# Shaping a minibinder against coactosin-like protein

The target, coactosin-like protein from Plakobranchidae (possibly one domain of it): MPTTVDKDAISPLYEAVRDDGNELTWLTVRRDGGDLVVDSSGTEYDEFLACLKEDECRFGYVRVTTGDEMSKRAKFAFITWSAPSAGALKRAQLSVDKTALKNVIKSFAVELLTDDKADLSLENVSALVRKAGGANYGTG

The starting design, a 73-residue minibinder: DIDDFRRSEESDEELEKFLEFIVRQLDIVDPIIQERARKKDDDDDDDEEEEEYKKLYAALLKLIINLLMLLDD

Structure prediction before any mutation:
Amino acid sequence: MPTTVDKDAISPLYEAVRDDGNELTWLTVRRDGGDLVVDSSGTEYDEFLACLKEDECRFGYVRVTTGDEMSKRAKFAFITWSAPSAGALKRAQLSVDKTALKNVIKSFAVELLTDDKADLSLENVSALVRKAGGANYGTG
Amino acid sequence: DIDDFRRSEESDEELEKFLEFIVRQLDIVDPIIQERARKKDDDDDDDEEEEEYKKLYAALLKLIINLLMLLDD
């Protein structure tokens, strides 16, 4: 099914999460009919994880601060939550939806698709971001 | 006769298996495209393999959309 993205709602939250002066550190996106719409946003990573439902897929965009006290850096992860009890049709739709959402959420250091919240521990996501940040240069 | 192949429980099951296979191909192709885009050395050289992978990705997405519409109908 074709995907429409609610850019007017999602884009300002995406920019807010990227803004060093904003308290927001994450946002989630869900499917509503044929549309991708804002699900939630917040300041605590545990609340982000609580948005990920066992039977409904979600996308997440999260701000991760890495480094030590003297060199902290903000990086961003694009998270695709493949709900563990969702069937094959929802998993396939997720691939279509992900491509459409990336036209709005364009800047991130890593992406991760998973059906297991253990993969989304802050420790694991931080490690992925540190690894990618050391290897990248250029913009594109 | 194509009309005699109207959707049945067996046909839907096979379509779903095929859909899962296509999604796996998409998951394989995506990182290849991303890596080639980042490492492009570029003096106006076209990366013919990158363009072929992009075409494959687009074709896989179109197929997924068509299969989803068939199964949702």
């Amino acid at each position: 099914m074709p995907t429409t993205v609610d850019k007017d709602a999602i884009s300002p939250l995406y920019e807010a999460v990227r803004d060093d002066g904003n308290e927001l550190t994450w946002l989630t996106v869900r499917r509503d009919g044929g549309d991708l719409v804002v699900d939630s946003s917040g300041t605590e990573y545990d609340e982000f994880l609580a948005c990920l439902k066992e039977d409904e897929c979600r996308f997440g965009y999260v701000r991760v601060t890495t480094g030590d006290e003297m060199s902290k850096r903000a990086k961003f992860a694009f998270i695709t939550w493949s709900a563990p009890s969702a069937g094959a049709l929802k998993r396939a739709q997720l691939s279509v939806d992900k491509t459409a959402l990336k036209n709005v959420i364009k800047s991130f250091a890593v992406e991760l698709l998973t059906d297991d919240k253990a993969d989304l521990s802050l420790e694991n996501v931080s490690a992925l971001v540190r690894k990618a940040g050391g290897a990248n240069y250029g913009t594109g | 006769d194509i009309d005699d192949f109207r959707r049945s429980e067996e046909s839907d099951e096979e379509l779903e298996k095929f859909l899962e296979f296509i999604v796996r191909q998409l998951d394989i192709v995506d990182p290849i495209i991303q890596e080639r885009a980042r490492k492009k050395d570029d003096d106006d050289d076209d990366d013919e393999e990158e363009e072929e992978y992009k075409k494959l990705y687009a074709a896989l997405l179109k197929l997924i959309i068509n299969l989803l519409m068939l199964l949702d109908d």

The site follows a target helix from A88 to K102. Its A88, L89, A92 and V96 offer a nonpolar surface, while S95, K98, T99 and K102 are polar or charged. The target's M1 and the stretch from F108 to L113 lie nearby. The binder meets this site with two helices.

Every structure and outcome here reflects how a predictive model sees the interface, and none was measured in a laboratory. Each mutant is made from the working design, the best so far, and compared with it.

## The target helix and its flanks

What happens with L61R and L68M, in the binder's second helix, where L61 rests on the target's V96 and T99, and L68 on its A92 and Q93? The mutant ranks better and becomes the working design. The binder shifts: R61 only grazes V96, M68 adds the target's M1 and L89 to its partners, and binder D27 takes over from D30 in a salt bridge with target K98. Methionine's flexible reach may help, though neither replacement is tested alone.

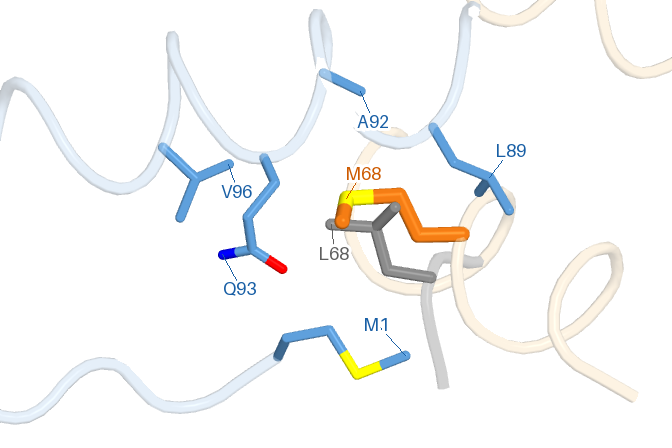
L68M, with the old side chain gray, the new one orange, and target M1, L89, A92, Q93 and V96 blue. Each close-up shows one of several predicted models, with close polar atoms joined by dashes; the text follows the consensus of the predictions, so the two can differ.

How do E16D and R38L fare in the first helix, where E16 lies against target A88 and R38 has no stable partner? The pair ranks far worse. The binder cannot be placed reliably, so no contacts reveal which replacement is responsible.

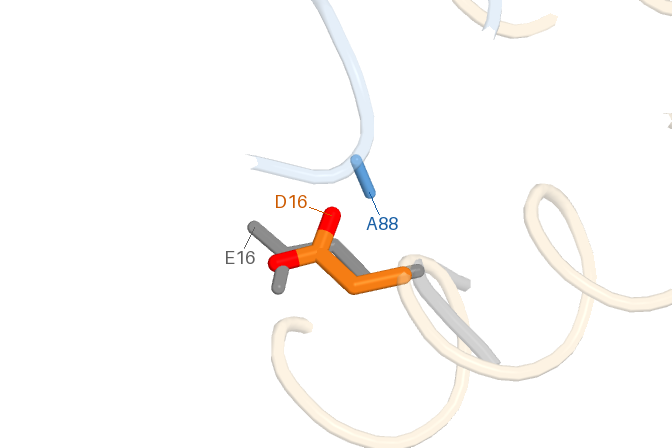
E16D overlaid on the earlier pose, beside target A88.

Binder L26 just brushes the target's S95, so what does L26F do? It is inferior by the score. The ring settles against S95 and binder D30 regains its salt bridge with target K98, so the contacts do not explain the decline. Perhaps leucine's shape suits this space better.

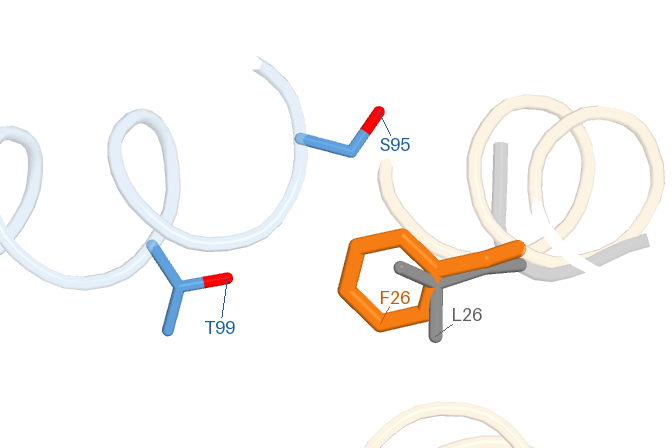
L26F beside target S95 and T99.

What about R38D, which reverses the charge of a residue with no lasting target contact? This mutant ranks far worse. The aspartate only skims the target's Y137 and G138. Arginine may contribute something that its contacts here do not show.

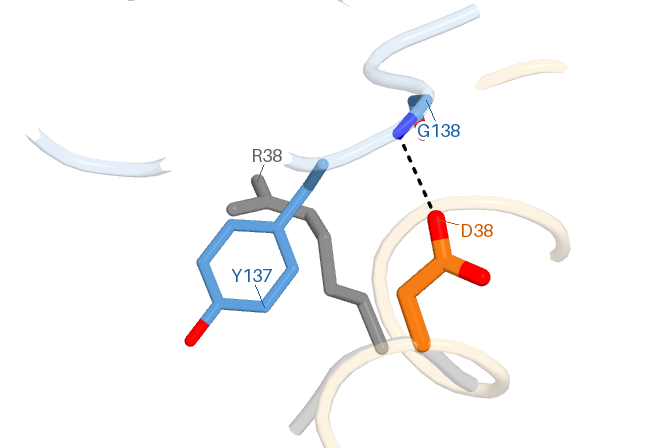
R38D near target Y137 and G138, with the old binder overlaid on the new pose.

Binder Y57 hydrogen-bonds to target T99, M68 lies against the target's M1, L89, A92 and Q93, and R38 remains unpartnered. What follows from combining R38M, Y57A and M68E? The result is far inferior by the score, with no dependable placement. Removing a hydrogen bond, putting a charge on a largely nonpolar patch and losing the arginine could each contribute.

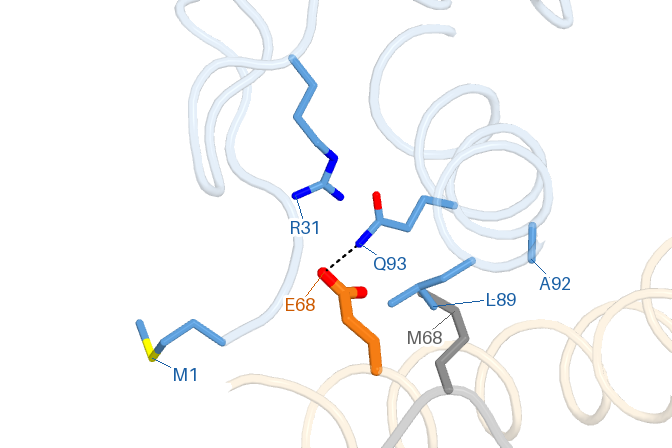
M68E among target M1, R31, L89, A92 and Q93.

## Around the target's L89 and A92

Binder V23 sits against target A92. How does V23T, trading a methyl for a hydroxyl, compare? It ranks better and is carried forward. Threonine keeps the A92 contact, while binder L19 gains target L89 and binder D27 gains target L113. Its similar branched shape probably preserves the fit while offering a polar group to the surroundings.

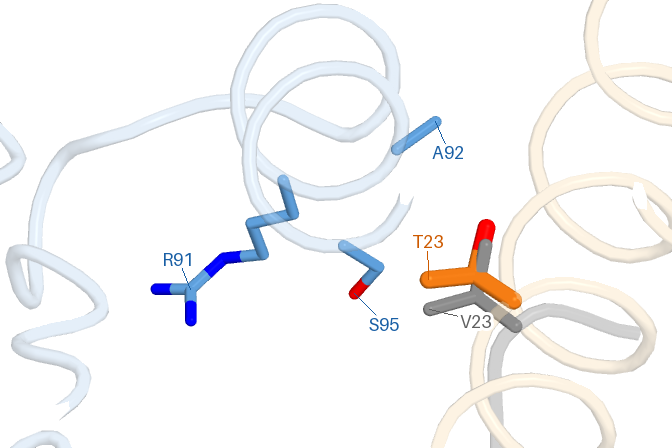
V23T beside target R91, A92 and S95.

Does L19I matter, given that binder L19 now spans the target's A88, L89 and A92? It does: the mutant ranks worse. Isoleucine reaches only A88, and binder L26 loses target V96, although binder I64 gains A92. Branching closer to the backbone seems to cover this shallow surface less well.

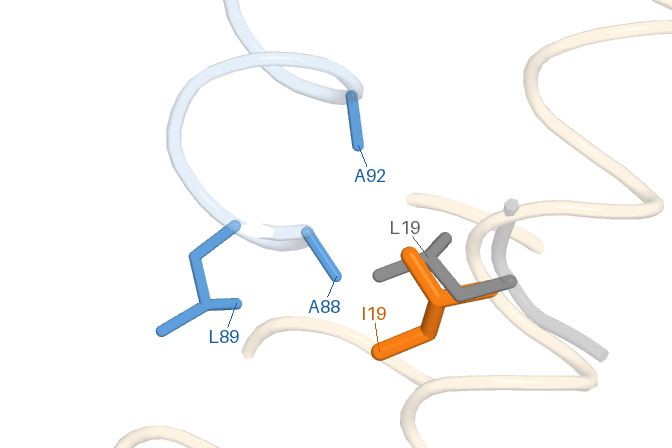
L19I facing target A88, L89 and A92.

What comes of P31L with D72L, when P31 only grazes target E111 and D72 is just within reach of target M1? This mutant is superior by the score, and both replacements stay. L31 still only grazes E111 and binder D27 loses target L113, but L72 nestles against the target's M1 and L89. Leucine plausibly suits these greasy neighbors better than aspartate, and removing a proline may steady the helix. The two effects cannot be separated.

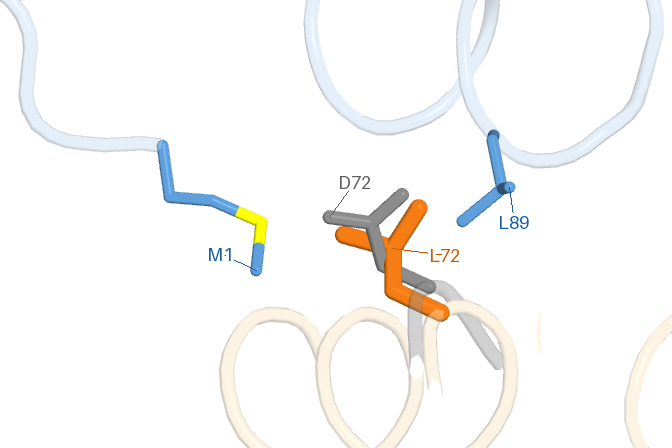
D72L beside target M1 and L89.

Binder L19 covers the target's A88, L89 and A92, while L31 and R38 lightly touch its E111 and A109, respectively. Where does a mutant with L19A, L31F and R38K land? It ranks far worse. A19 retains only A88, F31 finds no stable partner, and K38 skims target Y137. Binder Q34 and L72 also lose the target's K102 and M1, respectively. Alanine is probably too short to cover the patch, but the other replacements may share the blame.

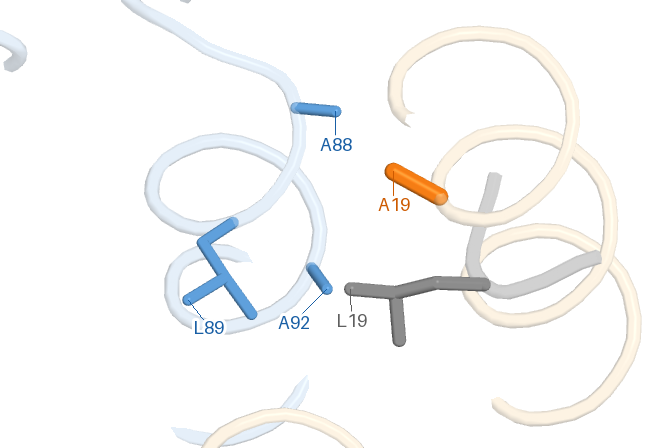
L19A facing target A88, L89 and A92.

## The polar stretch and the edges of the site

What if L26K accompanies R38Y, with L26 now resting on the target's S95 and V96, and R38 brushing its A109? The mutant is far inferior by the score. No trustworthy arrangement of the complex emerges, leaving the cause unresolved.

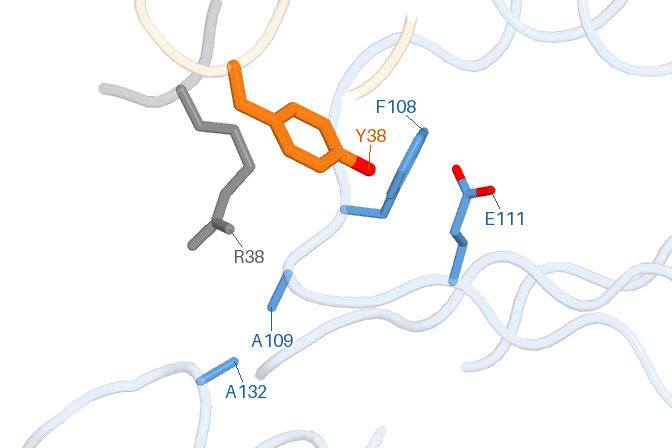
R38Y overlaid on the earlier pose, near target F108, A109, E111 and A132.

Binder E20 leans on target A88, Q34 leans on target K102, and K39 has no regular partner. What is the effect of E20D, Q34S and K39E together? The mutant ranks better and becomes the working design. D20 keeps A88 and adds a salt bridge to target R91, S34 hydrogen-bonds to K102, and E39 stays unengaged. Binder D30 also pairs with target K98, while R38 lies against target F108 and forms a salt bridge with E111. The shorter side chains may let opposite charges meet more easily, though no single replacement can take the credit.

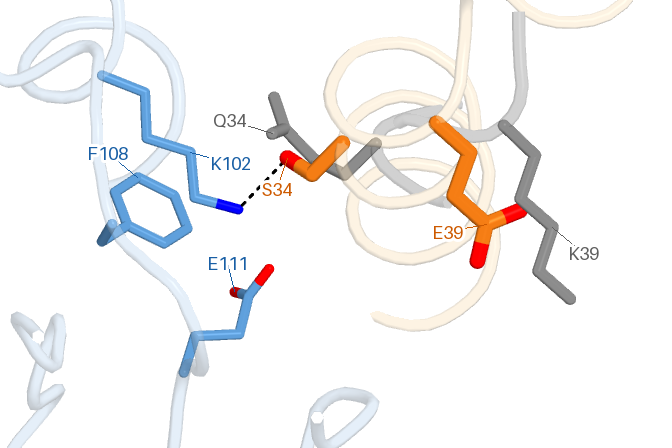
Q34S and K39E, with target K102, F108 and E111.

How about D42K, at a loop position with no settled target contact, together with I65N, where isoleucine just reaches target M1? The ranking is about the same, and neither is kept. K42 remains free, while N65 hydrogen-bonds to the backbone of M1. That bond may merely replace one with water.

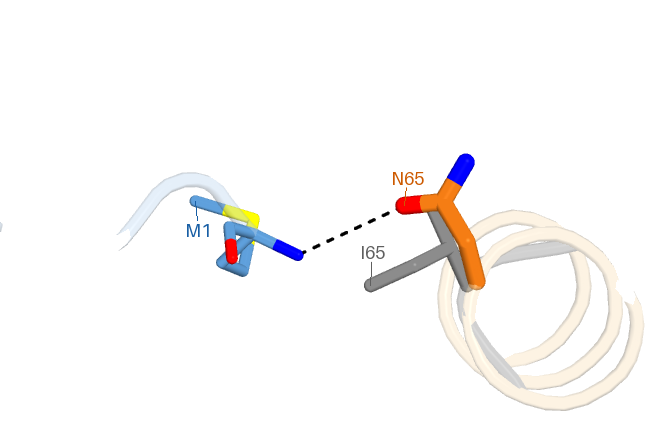
I65N beside target M1.

## Around the target's S95 and V96

Binder I22 has no consistent partner, L26 rests on target S95 and V96, and R38 engages target F108 and E111. What do I22T, L26K and R38Y do together? They rank far worse. T22 and Y38 make no lasting contact, while K26 hydrogen-bonds to the target's S95 and T99. The binder shifts, and its D30 loses bonds to target T99 and K102. The new bonds apparently fail to repay these losses.

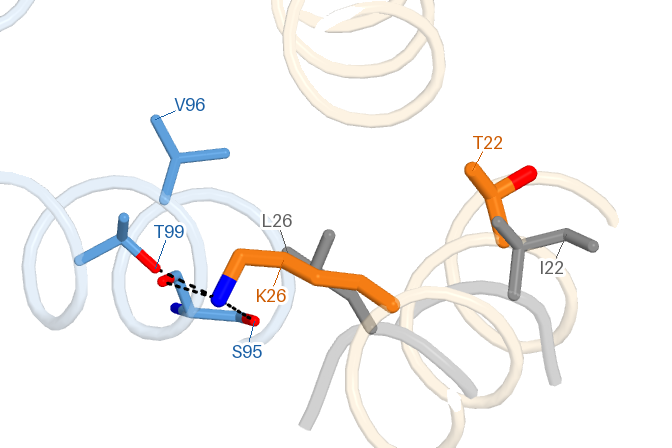
L26K and I22T, with target S95, V96 and T99.

And L26K alone, replacing the same leucine on target S95 and V96? It is far inferior by the score, so this replacement is enough for a large decline. Lysine again bonds to S95 and T99 but gives up V96, and in the shifted complex binder D30 loses the target's K98, T99 and K102. Accommodating a charged tip here probably pulls the binder out of register.

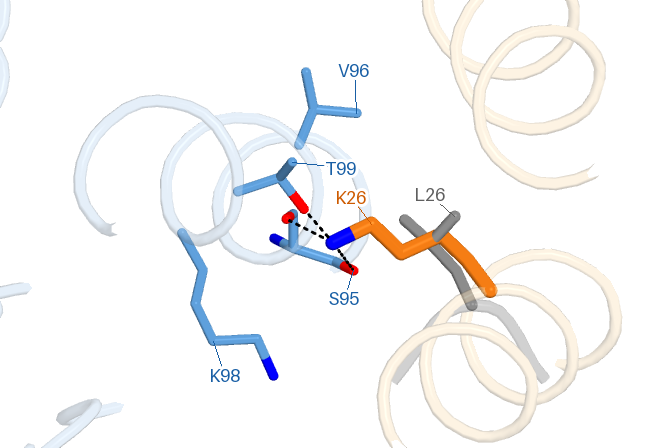
L26K among target S95, V96, K98 and T99.

Does R24K change anything, at a position without steady contact with the target? The mutant ranks about level, and the working design stays. Lysine is equally unengaged, which suggests that either positive side chain will do.

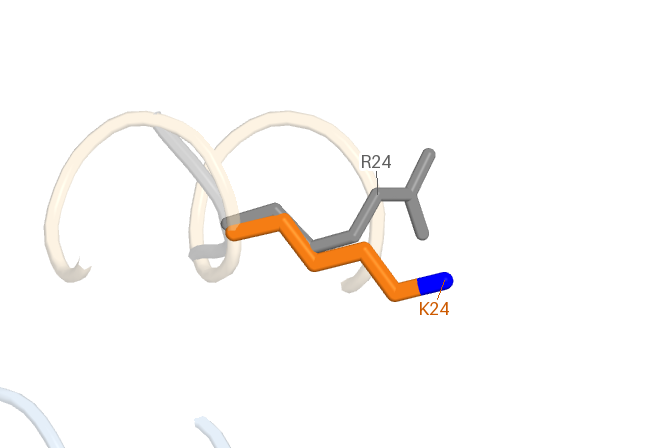
R24K, with no target residue close enough to draw.

What results when E9K, at another unpartnered position, joins L26K, at the leucine touching target S95 and V96? This pair ranks far worse. K9 finds no partner, K26 bonds to target S95 and T99, and the shifted binder again loses D30's bonds to T99 and K102. The resemblance to L26K alone points to that replacement as the likely cause.

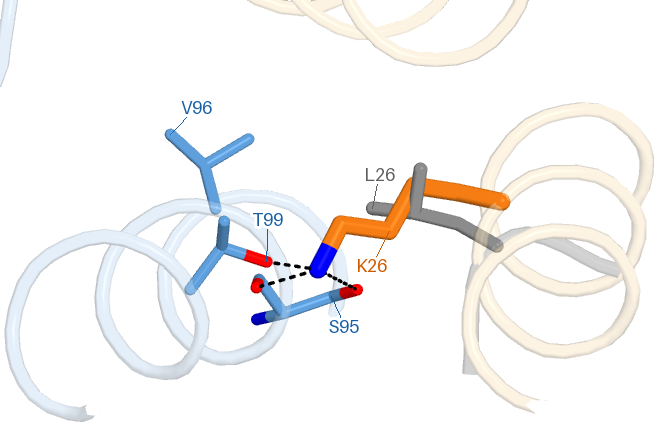
L26K beside target S95, V96 and T99.

## The patches at the target's A88 and F108

How does L19Q fare, placing an amide where leucine covers the target's A88, L89 and A92? By the score it is far inferior, and the binder's position becomes uncertain. Glutamine has the length, but this nonpolar patch probably offers little in return for the water its amide would shed.

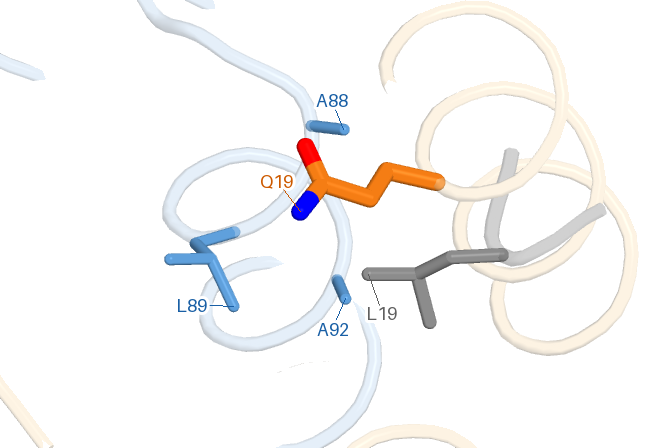
L19Q overlaid on the earlier pose, facing target A88, L89 and A92.

What of R38K, which keeps the charge of the arginine that lies on target F108 and pairs with E111? It ranks far worse, with no reliable placement. Since aspartate also fares badly here, the position seems to need more than a charge. Arginine's flat guanidinium group can lie against a ring while bonding to a carboxylate, which lysine imitates poorly.

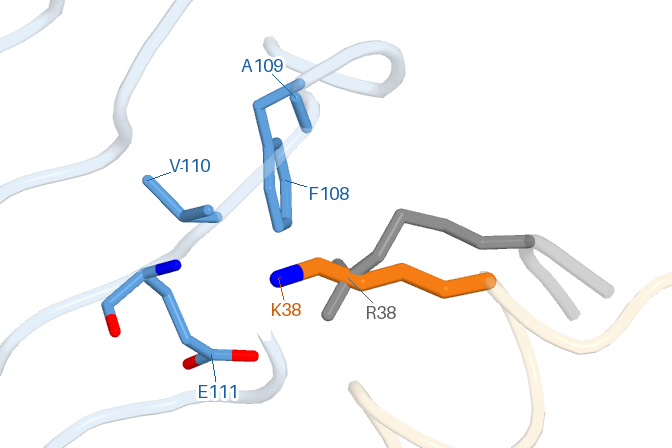
R38K overlaid on the earlier pose, near target F108, A109, V110 and E111.

## The whole interface

The best design carries E20D, V23T, P31L, Q34S, K39E, L61R, L68M and D72L. It ranks far better than the start, and its interface is predicted with confidence.

Its sequence: DIDDFRRSEESDEELEKFLDFITRQLDIVDLIISERAREKDDDDDDDEEEEEYKKLYAALRKLIINLMMLLLD

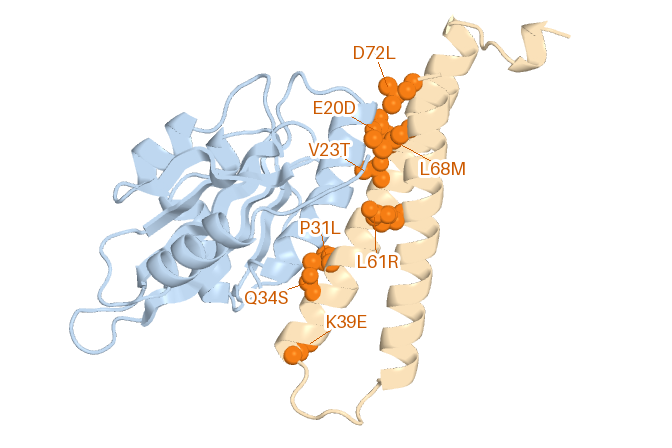
The final complex, with the target pale blue, the binder pale orange and side chains that differ from the start as orange spheres.

The predictions favor nonpolar cover for the target's M1, A88, L89 and A92, supplied by binder L19, M68, L71 and L72, with threonine preferred to valine at 23. They also favor leucine at binder position 26, against target S95 and V96. Polar partners surround this core: binder D20 meets target R91, binder D27, D30, S34 and Y57 serve the target's stretch from S95 to K102, and binder R38 meets target F108 and E111.

The clearest preferences are for binder L19, T23, L26 and R38, because single replacements test them, whereas the other retained changes arrive in groups. The predictions argue against isoleucine or a polar side chain at 19, an aromatic ring or especially lysine at 26, and giving up arginine at 38, even for another positive charge.